The target is an EthD family reductase from Bacteroidota.

Target sequence: MKNSDTSPQFCWTVLYPNHEGATFDFDHYTQTLVPEYVALLGENCVKYEVRKGLATPGALAPAFVCIASFWLTSGEEFRASMADERMKVVMEKIFAFTNIQSIRQFDQVLSGH

Starting minibinder sequence: NNDDEYEIWMLRFDLKMALHVAESTIEYKQKQIEDIDNGLDDLDDDDPERRALIRAIAARILEASKKARDILRLLIAALA

Backbone model:
Amino acid sequence: MKNSDTSPQFCWTVLYPNHEGATFDFDHYTQTLVPEYVALLGENCVKYEVRKGLATPGALAPAFVCIASFWLTSGEEFRASMADERMKVVMEKIFAFTNIQSIRQFDQVLSGH
Amino acid sequence: NNDDEYEIWMLRFDLKMALHVAESTIEYKQKQIEDIDNGLDDLDDDDPERRALIRAIAARILEASKKARDILRLLIAALA
């Protein structure tokens, strides 16, 4: 595989909005589902983070329970990964671990390091 | 083509997630109402009007969620 200093040009973010009665199994998400997801994204995914929302002063609960971000070098390869039947199987495992409907955003990275 | 197929799959996936949310909401609200009716809730016993209001709101959400569940099942089946 090529040795590349390629900076990510894109970020795929999955957000789990908070609501009354929301549940989220962070251990299973971070230890099983996300590693499988990243494995299928392959070398296109150069970095990822799973962030847990925290309550802050003046707010009783975070707006998002969890935010996961995946930095990518190619949108085309991302679309191919998402069309892969194996990825569909991985994505559907989320139903066992949360009752939160995710929202998702695909971004172009404009700056950062 | 692959773009249309991907879009249909993502729509079905999002509808399945919405269905899962509706089913979870039904279960949560059913339990909330049952706990209130059985005296197992953690609401203030000194405010029966507030308890009745909370129960009524839960019942409305429960019925709306059942309707959403039924509609979502039809939409998911139509996209199979």

All structures and binding effects described here are computed predictions, not measurements.

The first mutant carries Val21→Arg in the binder's first helix, and the predicted effect is positive. Valine rests against target Gln101, whereas the longer arginine reaches target His19, in a loop, and both packs against it and forms a hydrogen bond. Reaching this loop is the likely benefit. The mutant becomes the running best.

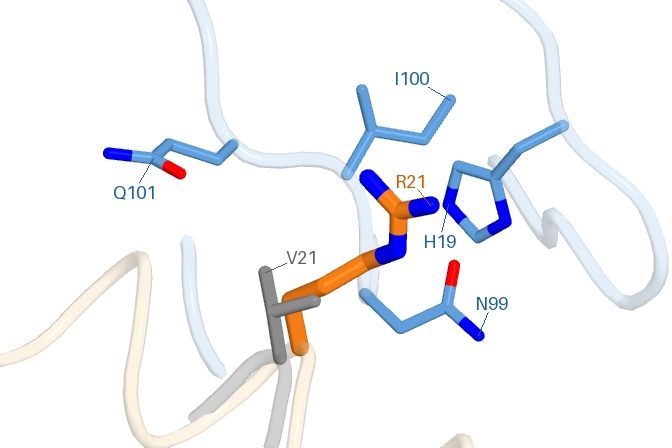
Val21→Arg, with the old side chain in gray, the new one in orange, and target His19, Asn99, Ile100 and Gln101 in blue. In every panel, a dashed line is a polar contact in that particular model; the description keeps to bonds found in a majority of the models.

Lys16→Val + Met17→Tyr is computed to be strongly unfavorable. In the running best, Lys16 forms a salt bridge with target Glu92 and lies against target Phe95, while Met17 touches target Phe95 and Gln101. The mutant cannot be placed reliably on the target, so its contacts are unknown and neither mutation can be singled out. Both are discarded.

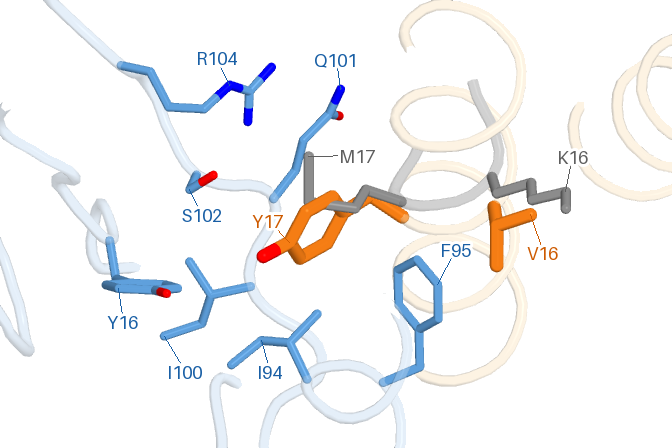
Lys16→Val + Met17→Tyr, shown with target residues including Phe95, Gln101 and Arg104.

For Met17→Phe alone, the predicted effect is negative. The ring keeps methionine's contacts with target Phe95 and Gln101 and adds target Ile94, Thr98 and Ile100. Touching more residues need not mean fitting better: a rigid, bulky hydrophobic group may sit poorly in this partly polar patch. Methionine stays.

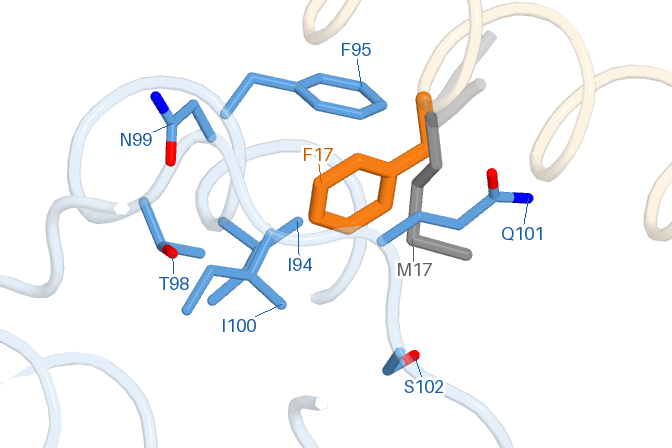
Met17→Phe beside target Ile94, Phe95, Thr98, Ile100 and Gln101.

Phe13→Tyr is computed to be about neutral. Both rings nestle against Met91, Glu92, Ile94 and Phe95 on a target helix, and tyrosine adds a hydrogen bond to the backbone of that methionine. The new bond may only repay the cost of taking the hydroxyl out of water. The running best keeps phenylalanine.

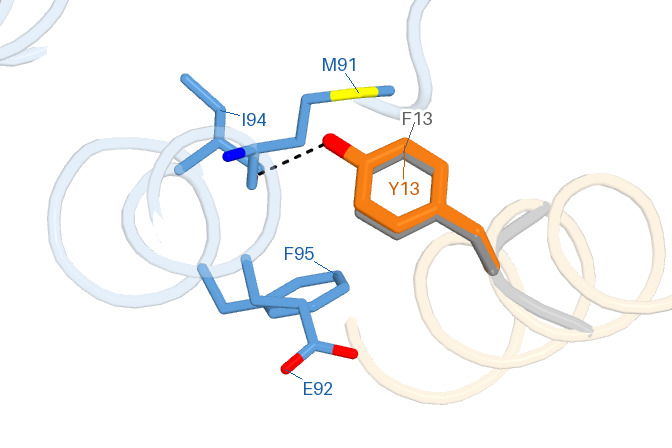
Phe13→Tyr against target Met91, Glu92, Ile94 and Phe95.

With Phe13→Ala, the predicted effect is strongly negative. A methyl group replaces the ring that covers the target's patch around Met91 and Phe95, and no dependable bound arrangement emerges. This suggests that the ring is a hydrophobic anchor for the interface, and the mutation is dropped.

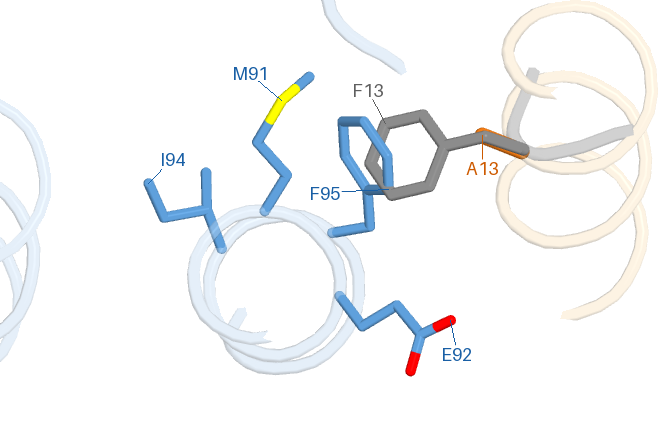
Phe13→Ala, with target Met91, Glu92, Ile94 and Phe95 alongside.

Phe13→Leu is computed to be unfavorable. Leucine still touches target Met91 and Phe95, but not Glu92 or Ile94. Binder Met17 picks up target Ile94, yet binder Trp9 loses target Glu92, and the hydrogen bonds from binder Arg21 and Ser24 to target His19 and Asn99 disappear. The site seems to need a broad aromatic ring as well as hydrophobicity, so Phe13 remains.

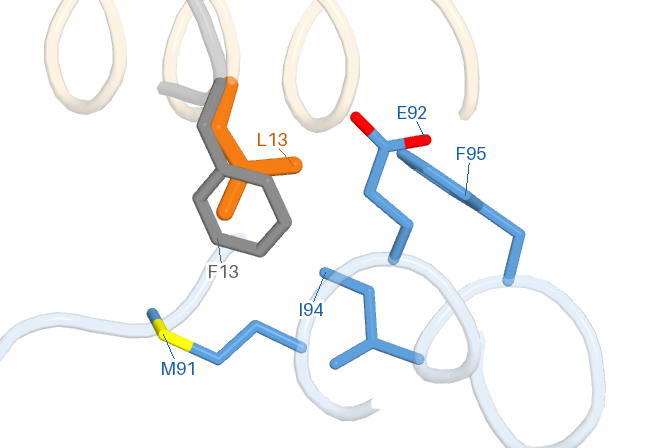
Phe13→Leu facing target Met91, Glu92, Ile94 and Phe95.

The predicted effect of Ala18→Ile is negative. Alanine only grazes target Gln101, while isoleucine packs against it. The added contact does not itself explain the result, though a branched hydrophobic group may crowd the polar glutamine. Alanine is retained.

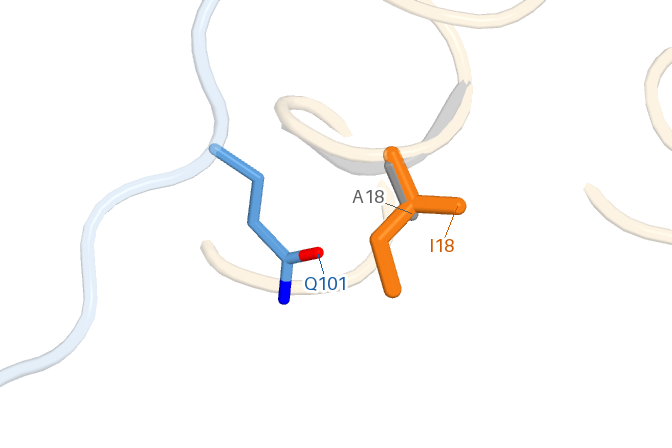
Ala18→Ile next to target Gln101.

Met17→Glu is computed to be favorable. Glutamate preserves the packing against target Phe95 and Gln101, hydrogen-bonds to the backbone and side chain of target Ser102, and forms a salt bridge with target Arg104. A polar side chain appears to suit these surroundings better than a hydrophobic one, although the gain cannot be assigned to any particular bond. Glu17 joins Arg21 in the running best.

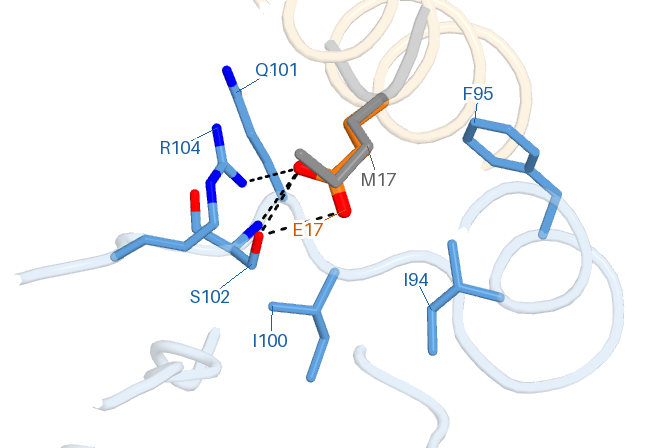
Met17→Glu among target Phe95, Gln101, Ser102 and Arg104.

The pair Tyr6→Arg + Lys16→Ile has a strongly negative predicted effect. Binder position 6 shifts its contact from target Met82 to Ala83. Isoleucine at 16 still meets target Phe95 but cannot form the salt bridge with target Glu92. Binder His20 also loses its hydrogen bonds to the backbone of target Phe95 and Thr98, along with its contact with target Asn99. The missing salt bridge is a plausible cause, but either mutation could contribute, and neither is kept.

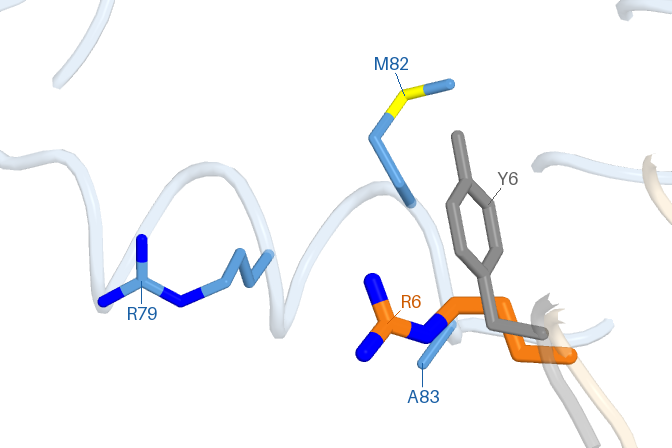
Tyr6→Arg near target Arg79, Met82 and Ala83.

Arg21→Val, which restores the starting residue, is computed to be strongly unfavorable. Valine gives up both the packing and the hydrogen bond with target His19 and returns to target Gln101. A backbone hydrogen bond gained between binder Asp14 and that glutamine evidently does not compensate. This again points to the value of reaching the target's His19 loop, and arginine stays.

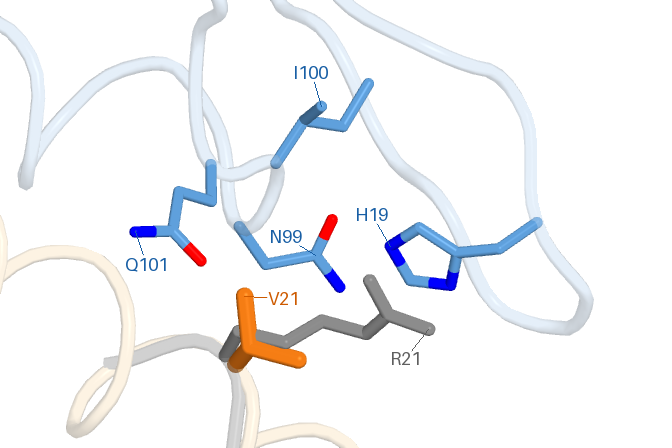
Arg21→Val with target His19, Asn99, Ile100 and Gln101.

For Tyr28→Met, the predicted effect is roughly neutral. Tyrosine lies across Glu20 and Gly21 of the target, while methionine touches only the glutamate, and binder Arg21 loses its hydrogen bond to target His19. Neither that bond nor a ring at position 28 seems essential. The running best is unchanged.

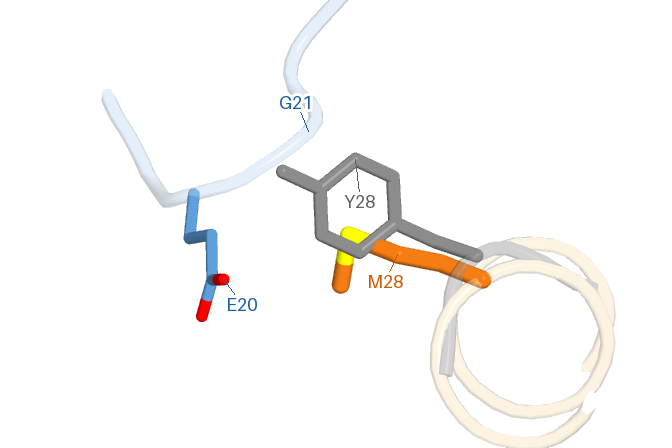
Tyr28→Met beside target Glu20 and Gly21.

Arg21→Leu is computed to make little difference. Leucine cannot hydrogen-bond to target His19 as arginine does, but it still packs there, and binder Gln32 gains a hydrogen bond to target Glu20. Arginine and leucine both reach the histidine and valine does not, so packing probably matters more here than charge. Arginine is carried forward.

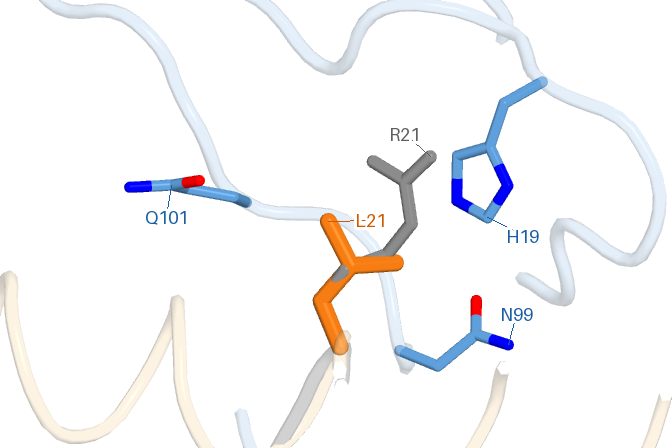
Arg21→Leu near target His19, Asn99 and Gln101.

Lys16→His has a strongly negative predicted effect. Lysine pairs with target Glu92 while leaning on target Phe95, and with histidine the model finds no reliable placement for the binder. Histidine is shorter and mostly uncharged at neutral pH, so it probably cannot do both jobs. This single mutation also suggests that losing Lys16 could account for the two earlier double mutants. Lysine remains.

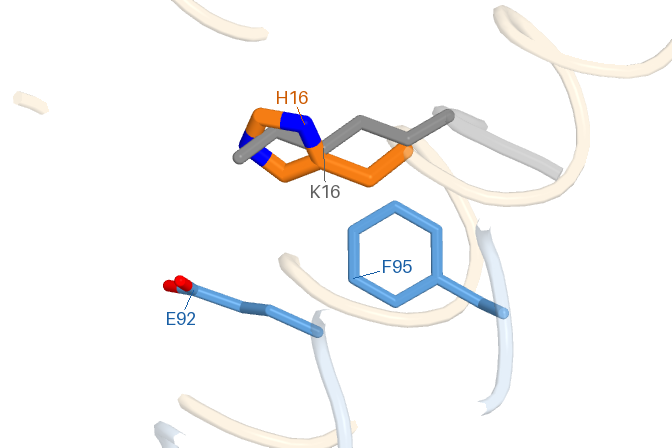
Lys16→His opposite target Glu92 and Phe95.

Together, Lys16→Ala + Glu17→Leu are computed to be strongly unfavorable. Both new side chains touch only target Phe95. Gone are the salt bridges to target Glu92 and Arg104, the hydrogen bonds to target Ser102 and the contact with target Gln101. Binder Trp9 and Met10 also lose contact with target Glu92 and Met91, respectively. Hydrophobic contact alone seems insufficient here, though each mutation's share is unknown. Both are set aside.

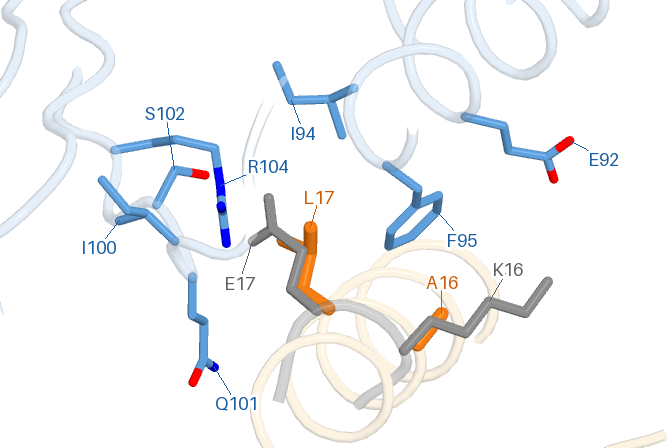
Lys16→Ala + Glu17→Leu with target Glu92, Phe95, Gln101, Ser102 and Arg104.

For Tyr6→Glu + Tyr28→Gln, the predicted effect is positive. Binder position 6 trades target Met82 for contact with target Ala83 and a salt bridge to target Lys88. Glutamine at 28 leaves target Glu20 but stays against target Gly21 and hydrogen-bonds to its backbone. Binder Arg21 loses its hydrogen bond to target His19. Polar pairing at either end of the interface may explain the gain, but neither mutation is tested alone. Both enter the running best.

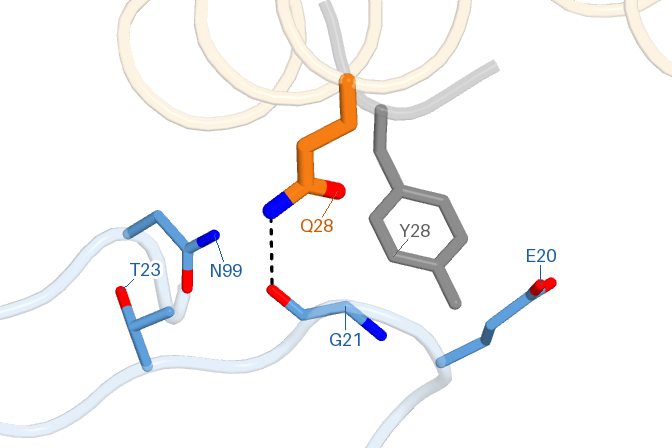
Tyr28→Gln beside target Glu20, Gly21, Thr23 and Asn99.

Asn1→Asp is computed to be essentially neutral. This position lies in a loop at the binder's N-terminus, where neither residue makes lasting contact with the target, so the added charge presumably has no partner. Asparagine is kept.

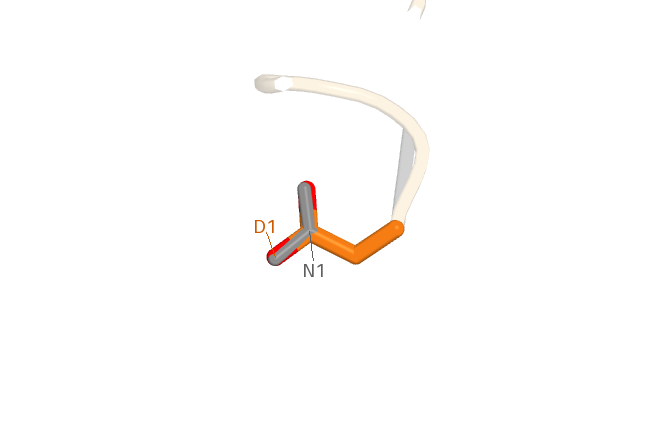
Asn1→Asp, with no target residue near enough to be drawn.

The predicted effect of Glu17→Ser is close to neutral. Serine keeps the contacts with target Phe95 and Gln101 but loses the hydrogen bonds to target Ser102 and the salt bridge to target Arg104. Binder Arg21 regains its hydrogen bond to target His19, which may offset some of the loss. Glutamate's bonds therefore seem dispensable, and polarity without hydrophobic bulk may be what counts. Glu17 stays.

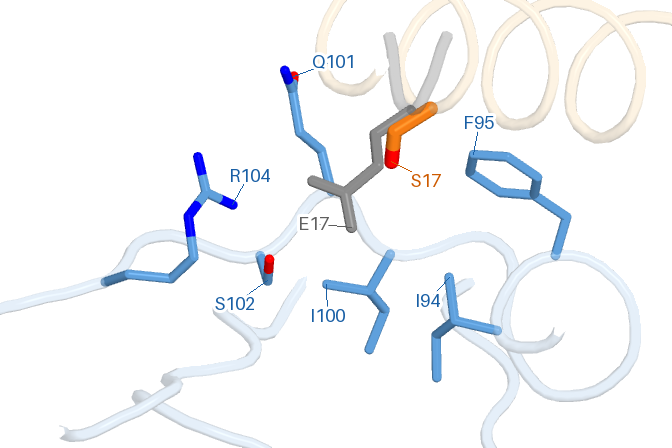
Glu17→Ser among target Phe95, Gln101, Ser102 and Arg104.

The overall best design carries Tyr6→Glu + Met17→Glu + Val21→Arg + Tyr28→Gln. Relative to the start, the combined predicted effect is strongly positive, and the interface is modelled with confidence.

Final sequence: NNDDEEEIWMLRFDLKEALHRAESTIEQKQKQIEDIDNGLDDLDDDDPERRALIRAIAARILEASKKARDILRLLIAALA

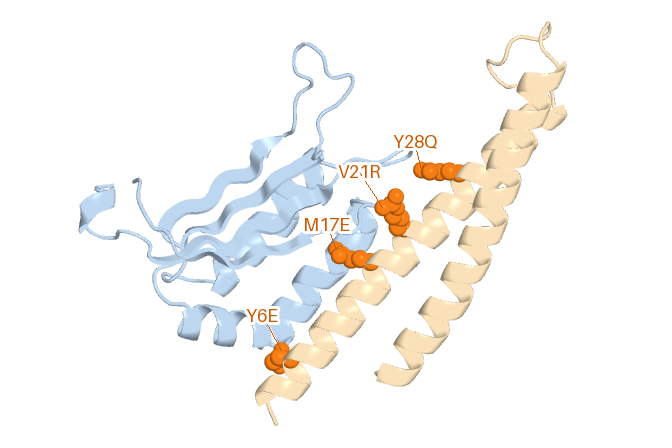
The whole final complex, with the target in pale blue, the binder in pale orange and the side chains that differ from the start as orange spheres.

Against this target, the predictions favor a binder helix built around Phe13 and Lys16. Position 13 calls for an aromatic ring, phenylalanine or tyrosine, against target Met91, Ile94 and Phe95. Position 16 does best with lysine, whose long, positively charged side chain meets both Glu92 and Phe95 of the target. Position 17 favors a polar residue such as glutamate or serine, and position 21 a side chain that reaches target His19, such as arginine or leucine. Glutamate at 6 and glutamine at 28 are favored as a pair.

Other binder residues support the modelled interface, though none is tested by mutation. Trp9 and Met10 cover target Met91, Asp14 and Lys29 form salt bridges with target Arg104 and Glu20, and His20 and Ser24 hydrogen-bond along the target's stretch from Phe95 to Asn99.

The predictions argue against removing the ring at binder position 13, replacing Lys16, placing bulky hydrophobic groups at 17 or 18, and shortening position 21 to valine.